Mutations in a minibinder against bacterial CyaY

The target was the bacterial iron-sulfur cluster assembly protein CyaY.

Target sequence: MMWPLAKVKFMSEAQFHEQVDDLFLQVEEILDEAESDIDYVNTSGLLTISCENASQIILSRQPPLSQVWLACLAGGLHFEQQQGSWRLTTDKSQTLGQCLAQALQAQAQERFDCSALDVLPA

Starting binder sequence: NRRPSREEEAELIRRFKELMREYGEGRISAEENERRHKELVAEAERQGFSPAEIIEIMAEGLLEYLEDQ

The predicted pose of the binder on its target:
Amino acid sequence: MMWPLAKVKFMSEAQFHEQVDDLFLQVEEILDEAESDIDYVNTSGLLTISCENASQIILSRQPPLSQVWLACLAGGLHFEQQQGSWRLTTDKSQTLGQCLAQALQAQAQERFDCSALDVLPA
Amino acid sequence: NRRPSREEEAELIRRFKELMREYGEGRISAEENERRHKELVAEAERQGFSPAEIIEIMAEGLLEYLEDQ
């Protein structure tokens, strides 16, 4: 069964990639303020975050559905744009910023303020 | 032995890729996708893969899926 276009696709594929690239840059800016030894590599459409304990968190994309993926030890989480932010597909009350902060807390043992990821561009 | 094999690793990569494909093609719900993802991670743990190795397996499956797009 095909998804209704109006429900899951809000932009062209090119616009989607531009928004995700900008999102990844915002994540990098947050990580640049890290107190722990966190590295990241942004290549091949993925942002790979390496925590001090060697565990990883990976942000990627799923262009056919206009979704962002967050792969972490807790699982693979998918986000779509709804109500002005990237929201978890299985629970619209949770945002990408909230889930990333939780993954970083669990894997890097450091608190990050990821709320900037949840703000619509003006 | 405590080290999982290259064949076990390759099979998990294929299973993560297939799961991503099924979800991306609309054949399973977001909730089913999350449940199956958790099951694959649990299976990798039972096979003896470390947390770092499991993330690498997921990343490889994701990259292969994206290459097919």
């Amino acid at each position: 069964m095909m998804w209704p276009l109006a429900k899951v696709k809000f932009m062209s594929e090119a616009q989607f990639h531009e928004q995700v690239d900008d999102l990844f840059l915002q994540v990098e800016e947050i990580l640049d303020e890290a107190e722990s030894d966190i590295d990241y590599v942004n290549t091949s459409g993925l942002l790979t975050i390496s925590c001090e304990n060697a565990s990883q968190i990976i942000l990627s994309r799923q262009p056919p559905l206009s979704q962002v993926w967050l792969a972490c030890l807790a699982g693979g989480l998918h986000f779509e744009q709804q109500q002005g932010s990237w929201r978890l597909t299985t629970d619209k009350s949770q945002t990408l910023g909230q889930c990333l902060a939780q993954a970083l807390q669990a894997q890097a043992q450091e608190r990050f303020d990821c709320s900037a990821l949840d703000v619509l561009p003006a | 032995n405590r080290r999982p094999s290259r064949e076990e690793e390759a099979e998990l990569i294929r299973r993560f890729k297939e799961l991503m494909r099924e979800y991306g093609e609309g054949r399973i719900s977001a909730e089913e996708n999350e449940r199956r993802h958790k099951e694959l991670v649990a299976e990798a743990e039972r096979q003896g893969f470390s947390p770092a190795e499991i993330i690498e397996i997921m990343a490889e499956g994701l990259l292969e899926y994206l290459e097919d797009q």

All structures and outcomes were predicted by computer, and none was measured in the laboratory.

The first step combined M20V and G24V in binder helix 1 with A30T and E34W in helix 2. Met20 had rested on target Trp69 and Glu34 had hydrogen-bonded to target Thr90, while the other two made marginal contact. Under these mutations, predicted binding was far worse. No reliable pose emerged, possibly because both main contacts were disturbed.

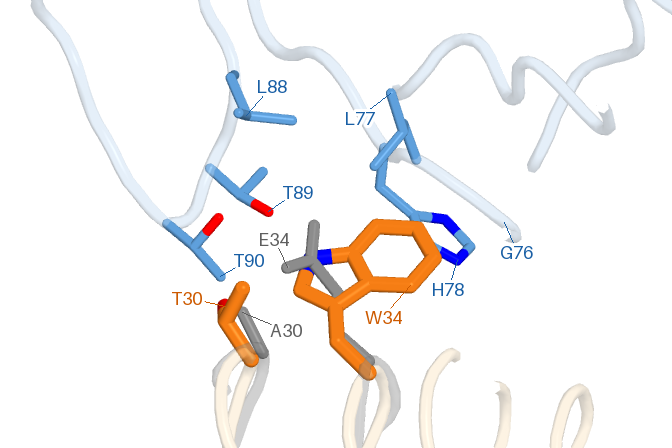
E34W and A30T overlaid on the baseline pose near target Thr89 and Thr90, with old side chains gray, new ones orange and target residues blue. Each close-up shows one of several predicted models, with close polar atoms joined by dashes; only those that persist from model to model count as bonds in the text.

The next step introduced E31L and E34D beside target Thr90, plus E56H and L63D in helix 3, where Glu56 had grazed target Gln56 and Leu63 had met target Leu46. The binder was predicted to perform like the baseline. Asp34 lost the hydrogen bond and both helix 3 positions lost contact, but new packing of Leu31 against target Thr90 and binder Met58 against target Trp69 may have compensated.

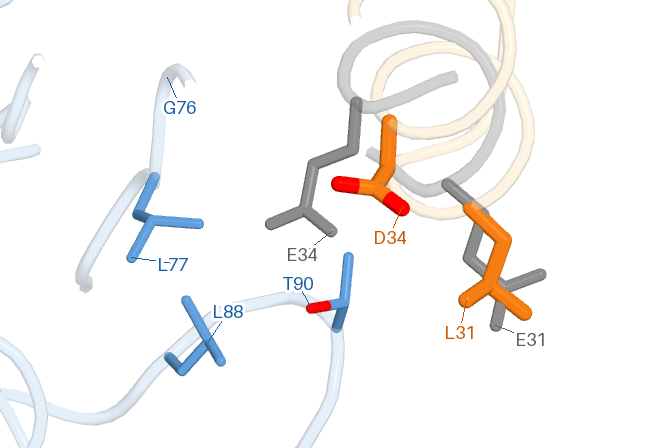
E34D and E31L beside target Leu77 and Thr90.

Step 3 comprised M20G, E31D, H37F and Q69D. Binder Met20 had contacted target Trp69, and binder His37 had lain over target Gly75 and Gly76, hydrogen-bonding to the latter's backbone; the others were peripheral. Carrying these mutations, the modelled complex appeared less stable than the baseline. Its geometry was uncertain, but glycine offers no side chain and phenylalanine cannot replace that bond.

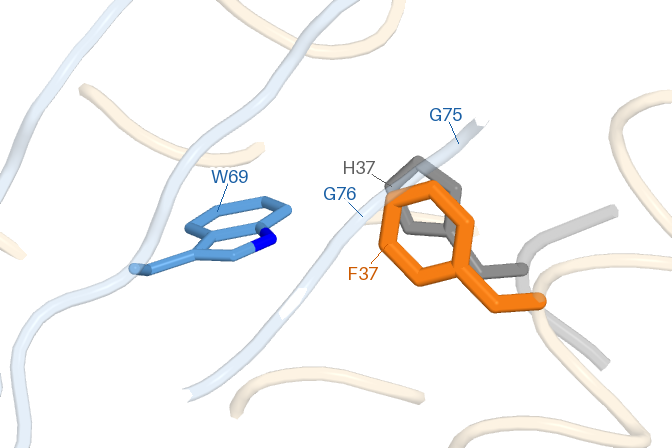
H37F near target Trp69, Gly75 and Gly76.

A30S added a hydroxyl where binder Ala30 had brushed target Thr89 and Thr90. Predicted binding was essentially unaffected, and the serine touched both threonines just as lightly.

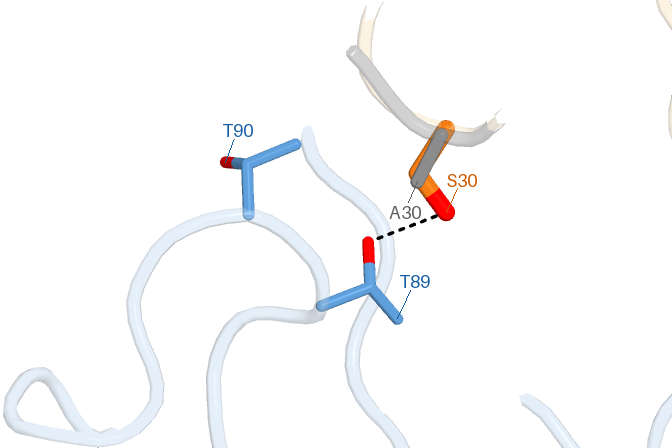
A30S beside target Thr89 and Thr90.

Step 5 made Y23H, N33Q, V41I and A52F. Binder Tyr23 and Asn33 had hydrogen-bonded to target Gln67 and His78, respectively, whereas the other two lacked steady contacts. The variant underperformed the baseline in the prediction. It could not be placed confidently, perhaps because altered side-chain lengths misaligned those bonds.

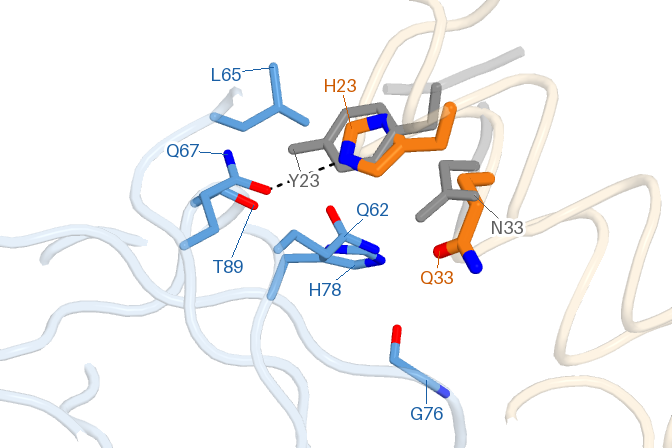
Y23H and N33Q near target Leu65, Gln67 and His78.

K38E, at a noncontacting position, accompanied L62F, Y65L and L66T in helix 3. Leu62 had touched target Ser60 and Trp69, Tyr65 had hydrogen-bonded to target Gln62, and Leu66 had met target Leu46. The computed complex appeared less stable than the baseline. With no dependable pose, crowding by phenylalanine and loss of the tyrosine hydroxyl remained only possible causes.

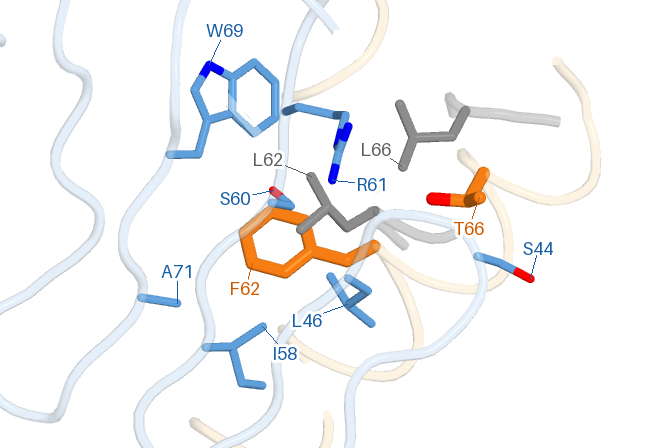
L62F and L66T near target Leu46, Ser60 and Trp69.

Step 7 combined E31K, E34R, I55Y and L62S. Both glutamates had faced target Thr90, Ile55 had nestled among target Gln56, Cys72 and Leu73, and Leu62 had adjoined target Trp69. Under this set, predicted binding was far worse. No clear pose resulted; the charge reversals or the bulky tyrosine could have been responsible.

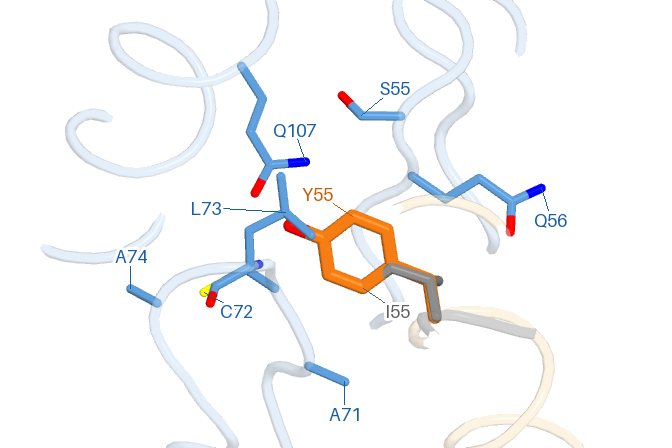
I55Y overlaid on the baseline pose near target Gln56, Cys72 and Leu73.

P51M replaced a helix 3 proline that had skimmed target Leu73. The binder was predicted to underperform the baseline. Met51 nevertheless packed against that leucine, and binder Tyr23 reached target Trp69, so the contacts did not explain the decline. Proline's rigidity may have helped organize the helix.

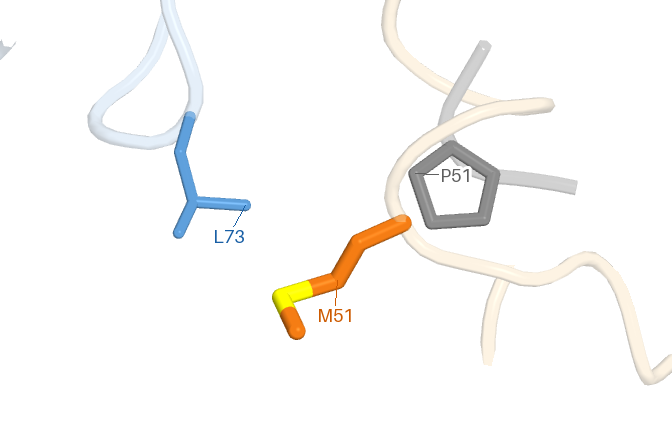
P51M beside target Leu73.

M20H exchanged the helix 1 methionine lying against target Trp69. Carrying it, the modelled complex appeared far more stable, and this design became the baseline. His20 kept the tryptophan contact, binder Met58 gained target Trp69 and Gly75, and binder Leu62 traded target Ser60 for Gln62. A flat imidazole ring may suit the indole better than a flexible chain does.

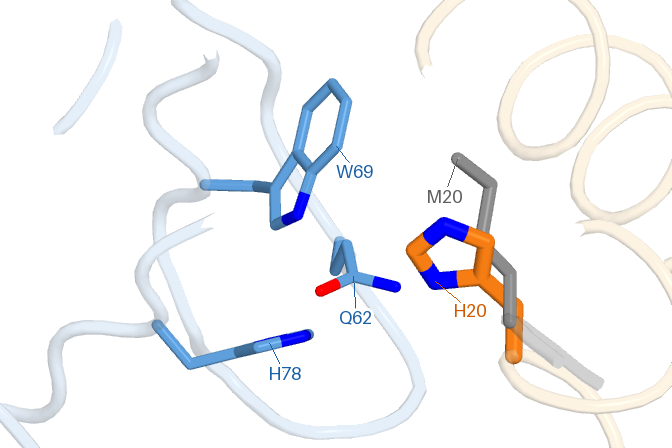
M20H near target Gln62, Trp69 and His78.

Step 10 applied Y23F, P51N, I55L and L63V. Tyr23 had bonded to target Gln67, Pro51 and Ile55 had shared target Leu73, and Leu63 had met target Leu46. Computed binding was far worse. Phe23 lost the hydrogen bond, Leu55 gave up target Ile58 and Leu73 while gaining Ala71, and Val63 scarcely reached its partner. The missing hydroxyl and looser packing plausibly both contributed.

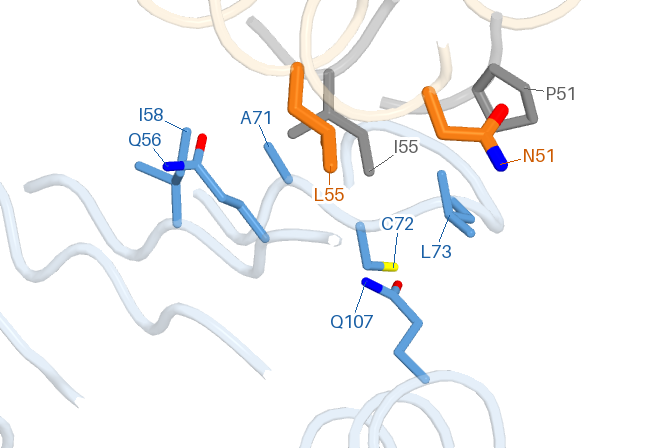
I55L and P51N near target Gln56, Cys72 and Leu73.

Y23H, E31Q, M58N and L63S followed. Tyr23 had engaged target Leu65, Gln67 and His78, Glu31 had grazed target Thr89 and Thr90, Met58 had covered target Trp69 and Gly75, and Leu63 had touched target Leu46. The binder fell far below the baseline in the prediction. Its placement was unresolved, but smaller polar side chains probably sacrificed hydrophobic packing.

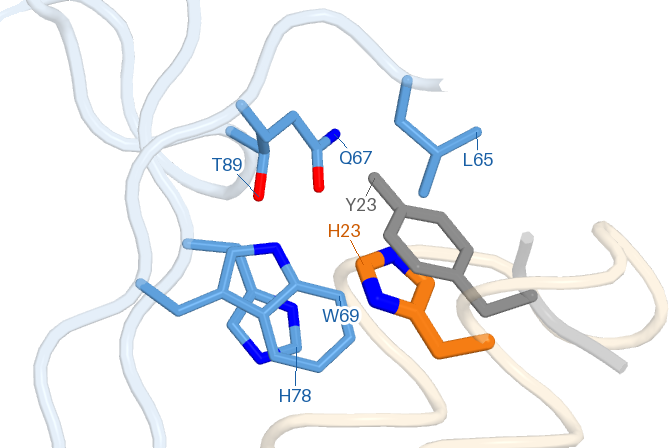
Y23H near target Leu65, Gln67 and His78.

F16Q changed a helix 1 phenylalanine with no consistent target contact. The predicted complex appeared more stable, and the mutation joined the baseline. Gln16 only brushed target Trp69, but binder Glu31, Glu34 and His37 gained packing against target Thr90, Leu77 and Trp69, respectively. Removing the large ring may have let helix 2 settle closer.

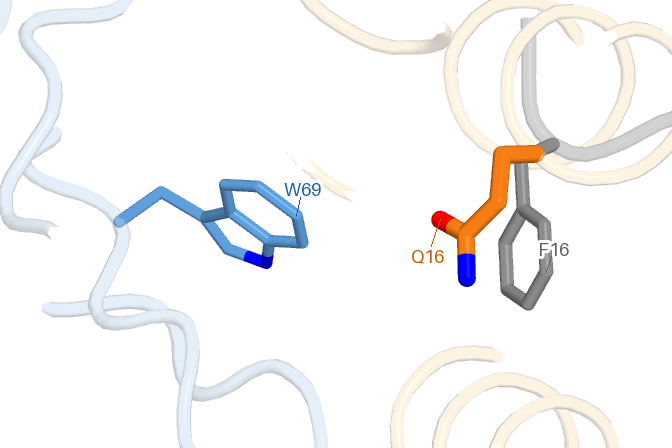
F16Q beside target Trp69.

Step 13 brought together A30S, H37Q, I55L and L62N. Ala30 had skimmed target Thr89, His37 had touched target Trp69 and Gly76, Ile55 had occupied the patch around target Cys72, and Leu62 had met target Gln62 and Trp69. Under these mutations, predicted binding was better, and all four were kept. Ser30 hydrogen-bonded to target Thr89, and Asn62 to target Ser60 and Gln62. Gln37 covered target Gly75 and Gly76, while Leu55 retained the isoleucine's partners. Pairing polar groups probably helped, although no single mutation could be credited.

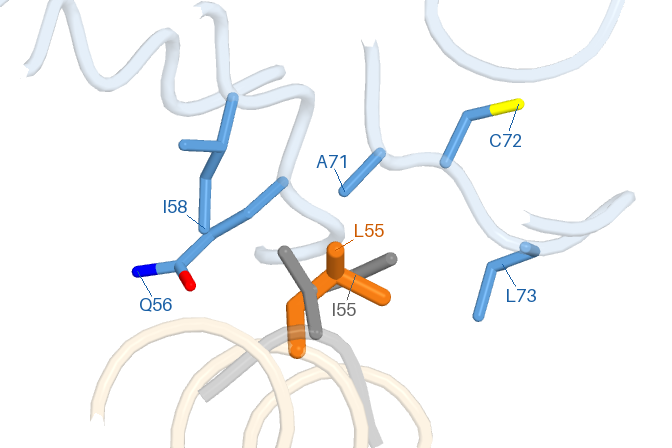
I55L among target Gln56, Ile58, Ala71, Cys72 and Leu73.

E31D, Q37F, P51L and L63P then replaced residues resting on target Thr90, the Gly75 and Gly76 pair, Leu73 and Leu46, respectively. The binder was predicted to underperform the baseline by a wide margin. No trustworthy pose was obtained; among other possibilities, proline at position 63 may have disrupted helix 3.

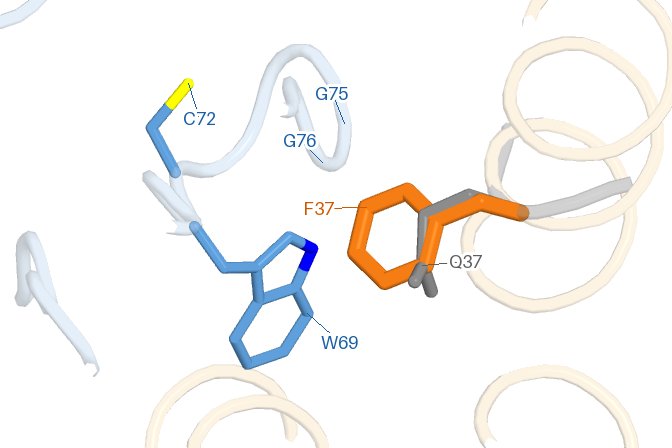
Q37F overlaid on the baseline pose near target Trp69, Gly75 and Gly76.

Step 15 made E34Q, V41L, A52K and A59L. Glu34 had bonded to target Thr90, and the others had made only glancing contacts. The modelled complex appeared about as stable as the baseline, which was retained. Gln34 preserved the bond, suggesting that it needed no charge. Leu41 packed against target Leu73 and Leu59 against target Leu46 and Ile58, gains perhaps offset by packing lost at binder Gln16 and Gln37.

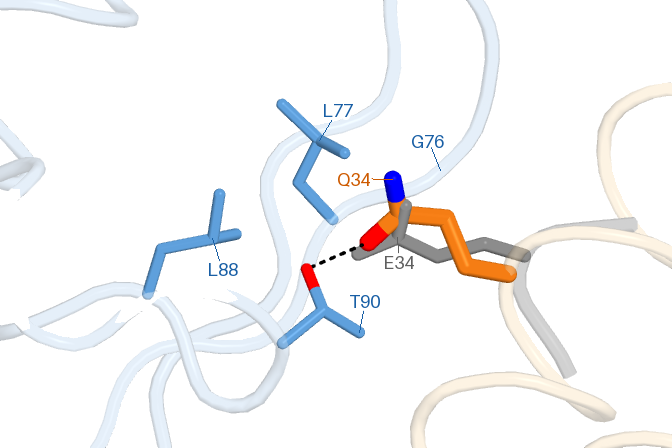
E34Q beside target Leu77 and Thr90.

L63A shortened the binder side chain lying against target Leu46. Predicted binding was essentially unchanged, and the baseline kept leucine. Alanine made no steady contact, implying that this packing contributed little.

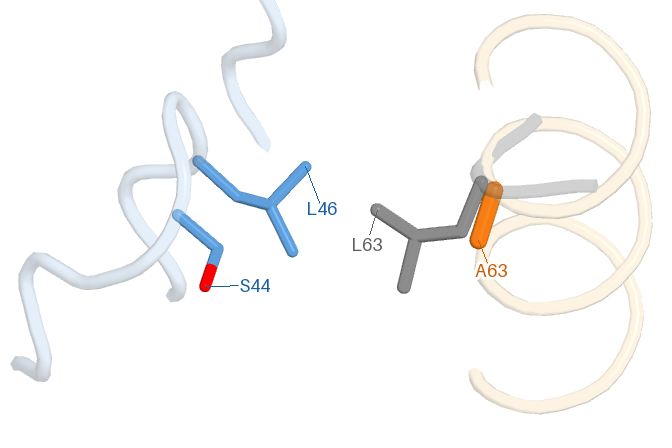
L63A near target Ser44 and Leu46.

H20K, E34Q, Q37M and P51L altered residues whose target partners included Trp69, Thr90, Gly76 and Leu73, respectively. The variant was computed to perform far below the baseline. Its pose was indeterminate, although the earlier single mutations made the loss of binder His20 and Pro51 likely causes.

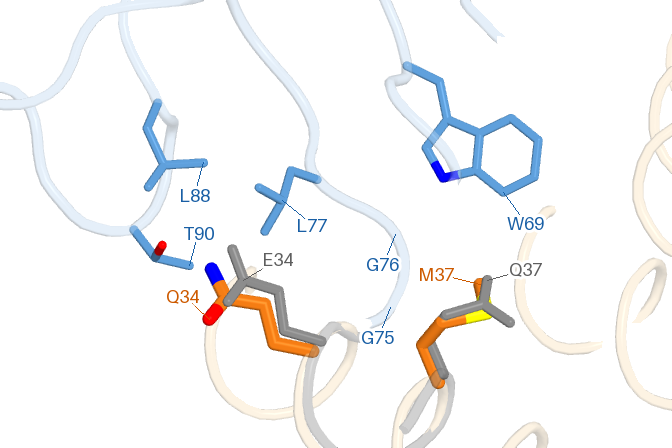
E34Q and Q37M overlaid on the baseline pose near target Gly76, Leu77 and Thr90.

Step 18 combined E31D, E34Q, M58Q and L63R. The glutamates had engaged target Thr90, Met58 had touched target Trp69 and Ala71, and Leu63 had met target Leu46. Carrying these mutations, the predicted complex appeared far less stable than the baseline. Asp31 and Gln34 only grazed the target, Gln58 lost target Ala71, and binder Gln16, Ser30 and Gln37 also shed packing. Arg63 added target Ser44 and binder Leu66 gained target Arg61 and Pro63, suggesting a tilt toward the end of helix 3 at the expense of helix 2.

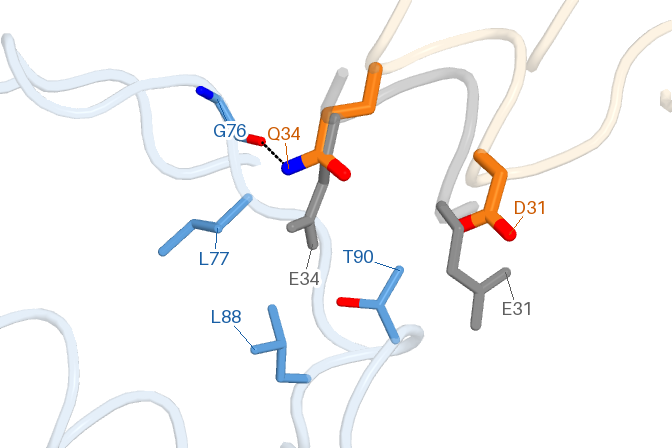
E34Q and E31D beside target Leu77 and Thr90.

The best design came from step 13 and carried F16Q, M20H, A30S, H37Q, I55L and L62N. It was predicted to bind far better than the starting binder, with a confidently modelled interface.

Final binder sequence: NRRPSREEEAELIRRQKELHREYGEGRISSEENERRQKELVAEAERQGFSPAEILEIMAEGNLEYLEDQ

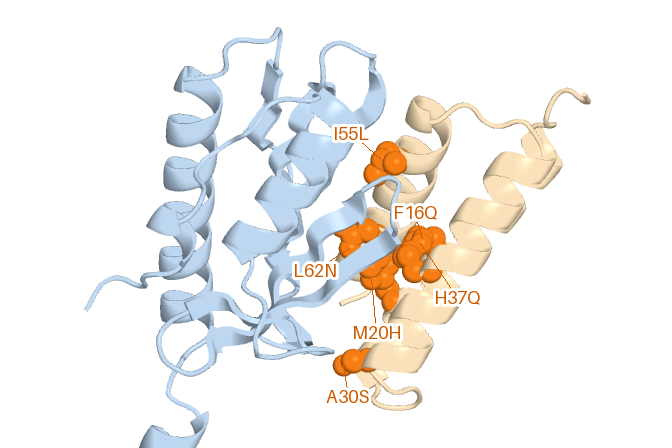
The final complex, with the target pale blue, the binder pale orange and side chains differing from the start as orange spheres.

Overall, the predictions favored surrounding target Trp69 with binder His20, Gln16, Met58 and Asn62; only the gains from the first two were isolated by single mutations. Around this center they favored hydrogen-bonding side chains: binder Tyr23 for target Gln67, Ser30 for target Thr89, Asn33 for target His78, Glu34 for target Thr90, and Asn62 for target Ser60 and Gln62. Histidine or glutamine at binder position 37 suited target Gly75 and Gly76, while proline at 51 and an aliphatic residue at 55 suited the patch around target Leu73. Binder Leu63 appeared dispensable.

The predictions argued against replacing binder Pro51. Less certainly, because the evidence came from combined mutations, they also disfavored replacing binder His20 or Tyr23, making position 58 polar, placing large aromatic residues at 34, 37 or 55, and putting proline at 63. Extra contacts alone did not ensure better predicted binding.